# Fitting a minibinder to a DUF4145 protein

The surface this binder covers is mostly helical, a stretch of aliphatic and aromatic side chains with polar and charged ones among them. It belongs to a DUF4145 domain-containing protein from Gammaproteobacteria, and the sequence shown may be one domain of it.

Target sequence: MNFEKLSQSWSELADLGAFAETYAHLDPQSSLVKLRCYVEKLVGVIYSELKLPTEPNSTFMDRLSNSSFTAVVPKVILDKLHAVRIYGNKAAHECVC

The binder has 63 residues and two helices.

Starting sequence: NMTKKETMEVLAVEFKETAKDSKEEVKKLEKDPKPSSATKLLIALFKGFAEGLVRARKKALAN

Each round alters the current lead, the best design so far. All structures and binding effects here are computed, not measured.

## Round 1: Position 45

Q: How does isoleucine in place of binder Leu45 change binding?

A: It is predicted to erode binding. Leucine rests against target Trp10, Leu42, Val45 and Ile46, while isoleucine loses Val45, and contacts elsewhere slip too. Branching nearer the backbone probably suits this hydrophobic patch less well, so leucine stays.

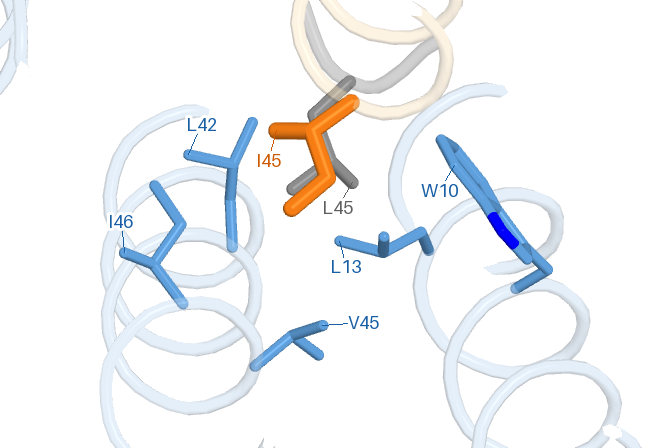
Isoleucine (orange) in place of binder Leu45 (gray), with target Trp10, Leu42, Val45 and Ile46 (blue). In every panel, a dashed line is a polar contact in that particular model; the discussion ignores those that don't recur across predictions.

## Round 2: Position 63

Q: How does histidine in place of binder Asn63 rate?

A: Most likely neutral, by prediction. The terminal asparagine hydrogen-bonds to target His25, whereas histidine finds no lasting partner. That bond apparently contributes little. The current lead is unchanged.

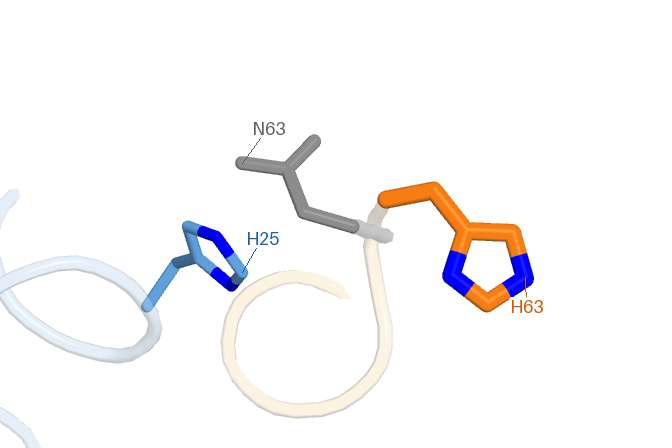
Histidine in place of binder Asn63, with target His25.

## Round 3: Positions 2, 41 and 53

Q: How does the binder fare with glutamine in place of Met2, phenylalanine in place of Leu41 and alanine in place of Leu53?

A: It is predicted to fare far worse. In the current lead, Met2 touches target Leu32, Tyr87 and Lys90, Leu41 meets target Glu49 and Leu50, and Leu53 meets target Leu35. The variant cannot be placed reliably and is dropped. Lost hydrophobic packing is plausible, but no single replacement can be blamed.

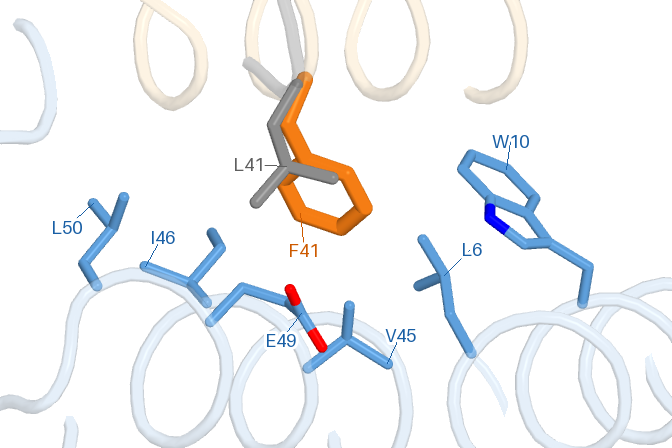
Phenylalanine in place of binder Leu41, overlaid on the earlier pose, with target Trp10, Glu49 and Leu50.

## Round 4: Positions 7, 42 and 55

Q: What happens with leucine in place of binder Thr7, valine in place of Leu42 and lysine in place of Arg55?

A: Predicted binding weakens. Leu7 keeps threonine's partners, but the shorter Val42 loses target Ile46, and Lys55 touches target Glu21 without arginine's salt bridge. Binder Met2 also loses its backbone hydrogen bond to target Gln29. Any of these losses could outweigh the packing gained elsewhere, and the set is discarded.

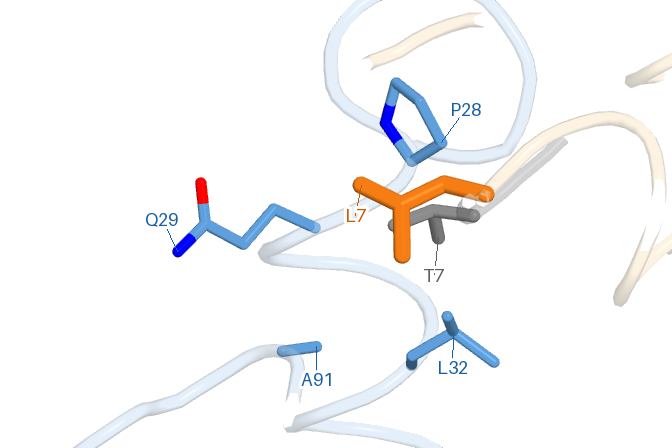
Leucine in place of binder Thr7, with target Pro28, Gln29 and Leu32.

## Round 5: Positions 1, 4 and 15

Q: How do methionine in place of binder Asn1, glutamine in place of Lys4 and lysine in place of Phe15 rate?

A: Very harmful, the predictions say. Asn1 only grazes the target, Lys4 touches target Pro28, and Phe15 sits among target Leu32, Leu35, Val84 and Tyr87. Burying a charge at position 15 is the likeliest problem, though it is not tested alone. No dependable complex emerges, and nothing is kept.

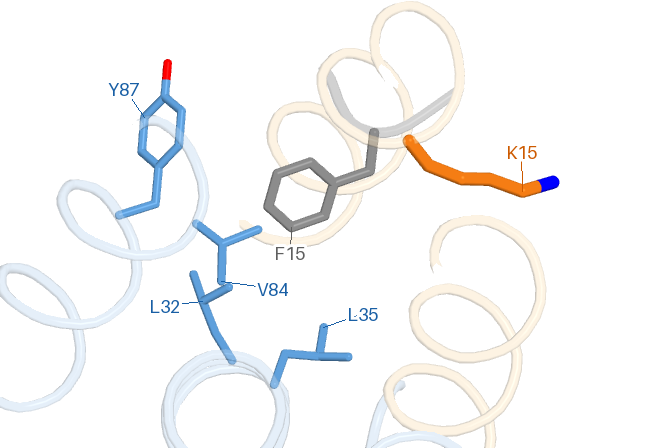
Lysine in place of binder Phe15, overlaid on the earlier pose, with target Leu32, Leu35, Val84 and Tyr87.

## Round 6: Position 49

Q: How does glutamate in place of binder Phe49 compare with the current lead?

A: It fares far worse in the modelling. The ring lies against target Tyr38, Val39, Leu81 and Val84, where a carboxylate would presumably shed water without finding a countercharge. The variant's placement is uncertain, and phenylalanine stays.

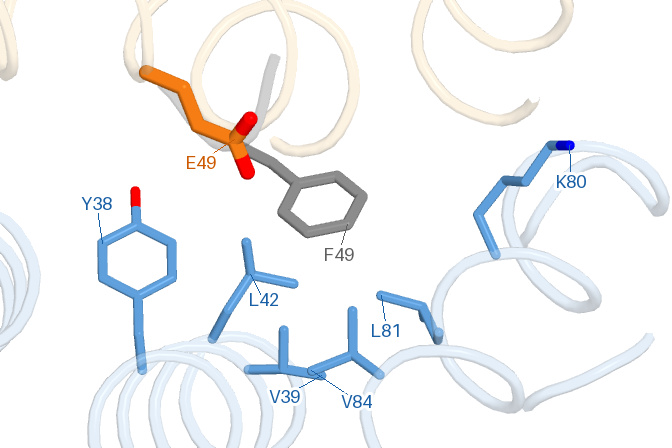
Glutamate in place of binder Phe49, overlaid on the earlier pose, with target Tyr38, Val39, Leu81 and Val84.

## Round 7: Position 52

Q: What does methionine in place of binder Gly52 do?

A: It greatly boosts predicted binding. Glycine makes no lasting contact, while methionine reaches from the second helix to target Gly17, Leu35 and Tyr38. It probably fills an empty hydrophobic space and may also steady the helix. Elsewhere, binder Met2 gains a backbone hydrogen bond to target Glu94. This variant becomes the current lead.

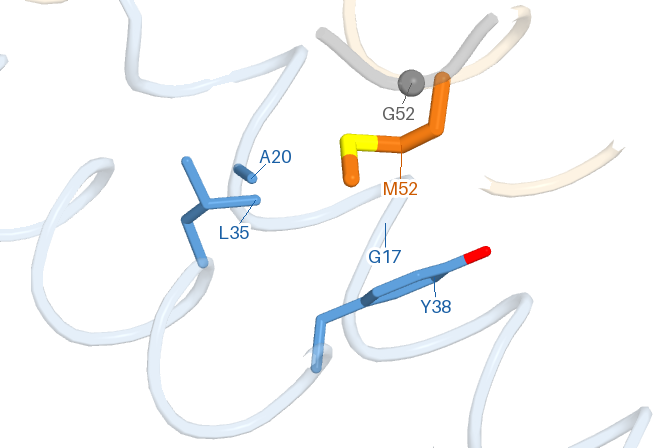
Methionine in place of binder Gly52, with target Gly17, Leu35 and Tyr38.

## Round 8: Position 49

Q: What is the verdict on methionine in place of binder Phe49?

A: Probably neutral for predicted binding. Methionine keeps target Tyr38 and Leu42, trades Val39 for Leu81 and adds a backbone hydrogen bond to Tyr38. Set beside glutamate, this suggests that the site needs hydrophobic bulk more than a ring. Phenylalanine is retained.

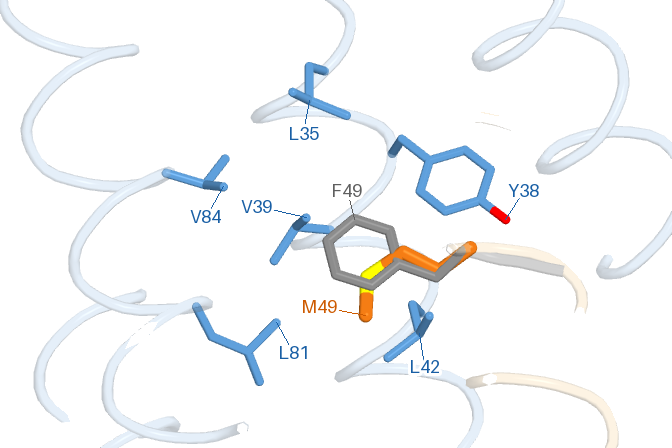
Methionine in place of binder Phe49, with target Tyr38, Val39, Leu42 and Leu81.

## Round 9: Positions 45, 49 and 52

Q: How does the binder fare with proline in place of Leu45, lysine in place of Phe49 and glutamate in place of Met52?

A: Far worse, as computed. The original trio covers a hydrophobic stretch that includes target Trp10, Leu35, Tyr38 and Leu42. Proline may disrupt the helix while the charges resist burial, but their effects cannot be separated. The variant lacks a credible bound arrangement and is set aside.

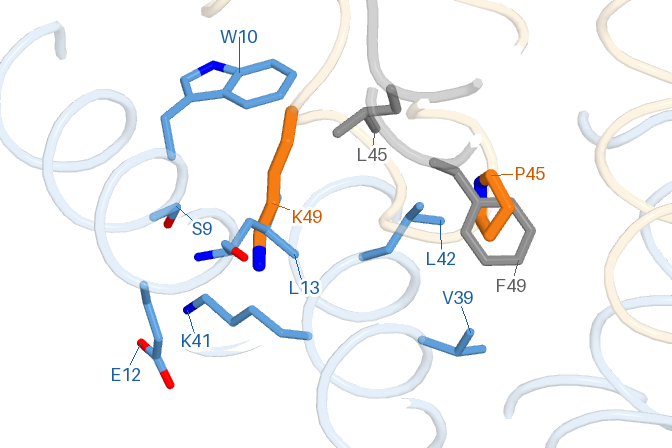
Lysine in place of binder Phe49 and proline in place of Leu45, overlaid on the earlier pose, with target Trp10, Val39 and Leu42.

## Round 10: Position 10

Q: How does isoleucine in place of binder Val10 affect binding?

A: It leaves predicted binding about as it is. Both side chains lean on target Tyr87, so the extra carbon finds no new partner, and a few contacts elsewhere lapse without evident cost. Valine stays.

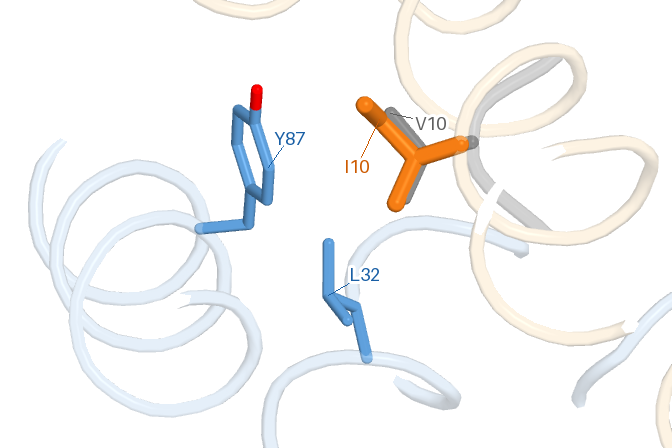
Isoleucine in place of binder Val10, with target Leu32 and Tyr87.

## Round 11: Position 15

Q: How does tryptophan in place of binder Phe15 rate?

A: It is expected to be roughly neutral. Tryptophan keeps target Leu32, Leu35 and Val84 and adds Tyr87. The site seems to accept a larger ring without rewarding it, so the current lead stands.

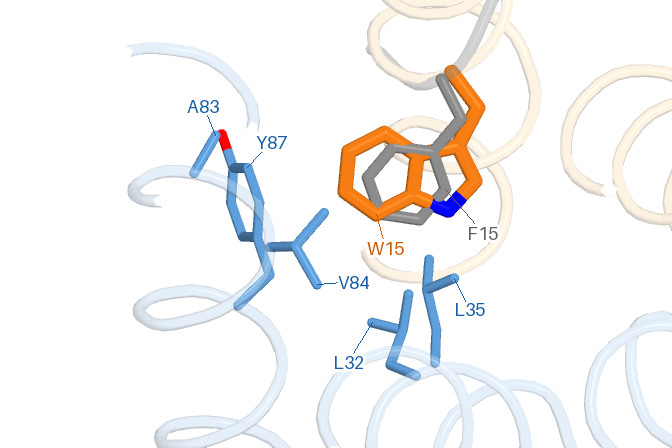
Tryptophan in place of binder Phe15, with target Leu32, Leu35, Val84 and Tyr87.

## Round 12: Position 62

Q: How does asparagine in place of binder Ala62 fare against the current lead?

A: About equally, by prediction. A backbone hydrogen bond to target His25 gives way to simple packing, again suggesting a tolerant binder tail. Alanine remains.

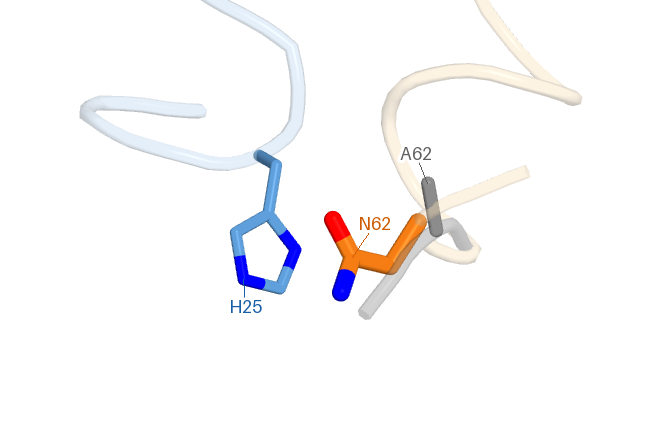
Asparagine in place of binder Ala62, with target His25.

## Round 13: Positions 25, 53 and 56

Q: What follows from aspartate in place of binder Glu25, phenylalanine in place of Leu53 and lysine in place of Ala56?

A: Predicted binding erodes sharply. Glu25 lies against target Pro74 and Ile77, Leu53 meets target Leu35, and Ala56 skims target Ala20, Glu21 and Ala24. The larger residues at 53 and 56 might crowd the interface, but without a trustworthy structure the cause is unresolved. None is carried forward.

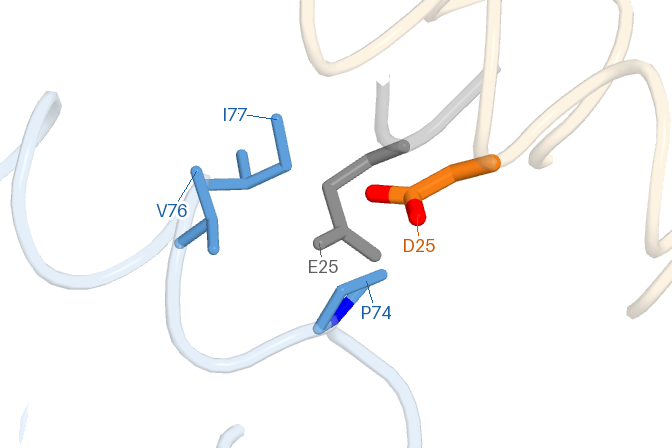
Aspartate in place of binder Glu25, with target Pro74, Val76 and Ile77.

## Round 14: Positions 14, 22 and 25

Q: How do isoleucine in place of binder Glu14, phenylalanine in place of Ser22 and phenylalanine in place of Glu25 rate?

A: Most likely beneficial, as modelled. Serine only brushes target Ile77, whereas Phe22 settles against both Ile77 and Leu81. Ile14 still meets target Tyr87, and Phe25 target Pro74 and Ile77, now with nonpolar side chains. Packing also shifts around binder Phe15 and Phe46. Better hydrophobic coverage may explain the gain, though credit belongs to the set. All three enter the current lead.

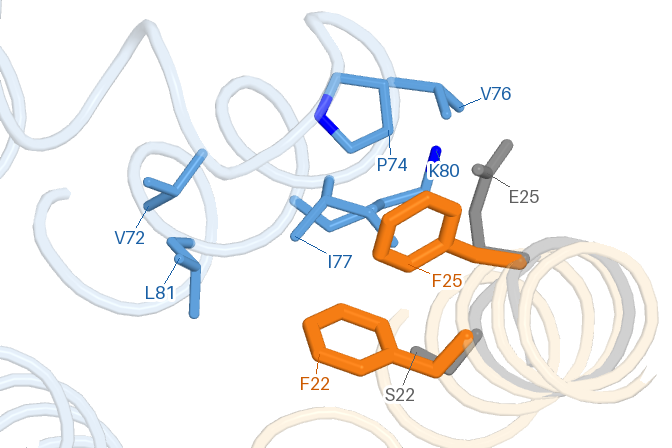
Phenylalanines in place of binder Ser22 and Glu25, with target Pro74, Ile77 and Leu81.

## Round 15: Position 60

Q: How does leucine in place of binder Ala60 compare?

A: It is predicted to fare about equally. Leucine still touches target Ala24 but loses the backbone hydrogen bond to target His25, and its bulk adds no partner. Alanine is kept.

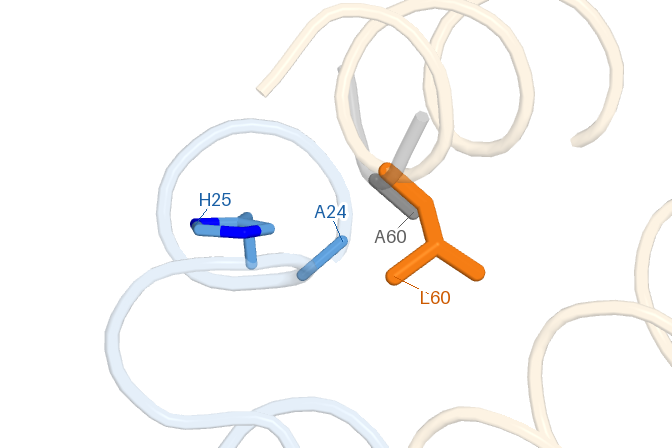
Leucine in place of binder Ala60, with target Ala24 and His25.

## Round 16: Position 21

Q: How does threonine in place of binder Asp21 change binding?

A: Computed binding stays much the same. Threonine keeps contact with target Val76 and Lys80 but gives up the salt bridge to Lys80, which therefore seems dispensable. Aspartate stays.

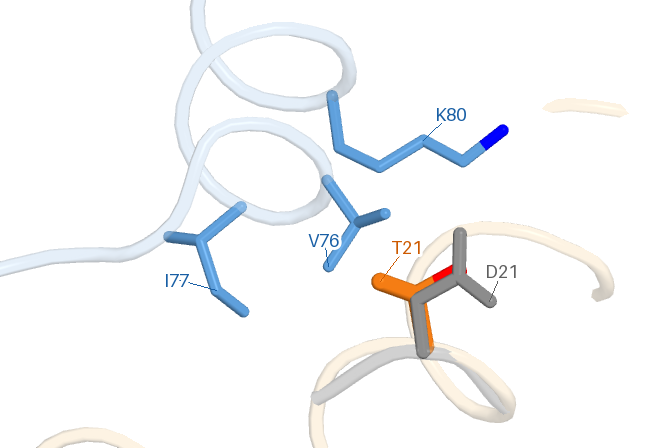
Threonine in place of binder Asp21, with target Val76, Ile77 and Lys80.

## What this target wants

The best design overall comes from round 14. It carries Ile14, Phe22, Phe25 and Met52, and is predicted to bind far better than the start, with a confidently modelled interface.

Final sequence: NMTKKETMEVLAVIFKETAKDFKEFVKKLEKDPKPSSATKLLIALFKGFAEMLVRARKKALAN

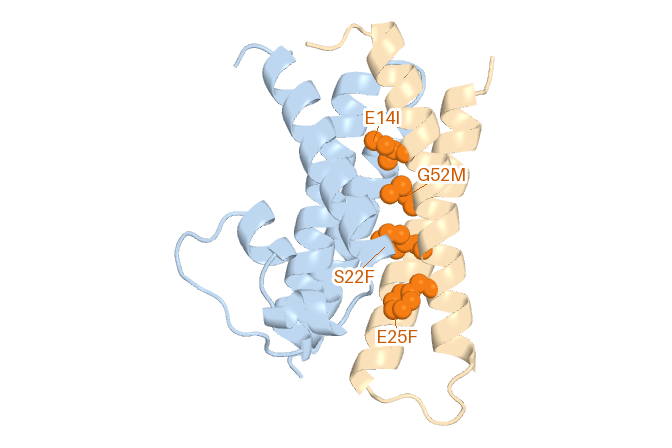
The final complex, with the target pale blue, the binder pale orange and side chains that differ from the start as orange spheres.

The predictions favor a hydrophobic face spanning both binder helices. On the second, that means leucine rather than isoleucine at 45, phenylalanine or methionine at 49, and methionine at 52, reaching target Gly17 and Tyr38. On the first, they favor an aromatic ring at 15 and, as a group, Ile14, Phe22 and Phe25, covering target Pro74, Ile77, Leu81 and Tyr87.

Binder positions 10, 21, 60, 62 and 63 tolerate the replacements tried, even where a polar contact disappears. Binder Met2, Leu41, Leu42, Leu53, Arg55 and Ala56 are prudent to keep, though that evidence comes only from combined replacements. The predictions argue against charge in the hydrophobic face, most directly at 49 and less certainly at 15 and 52, and probably against proline within the second helix.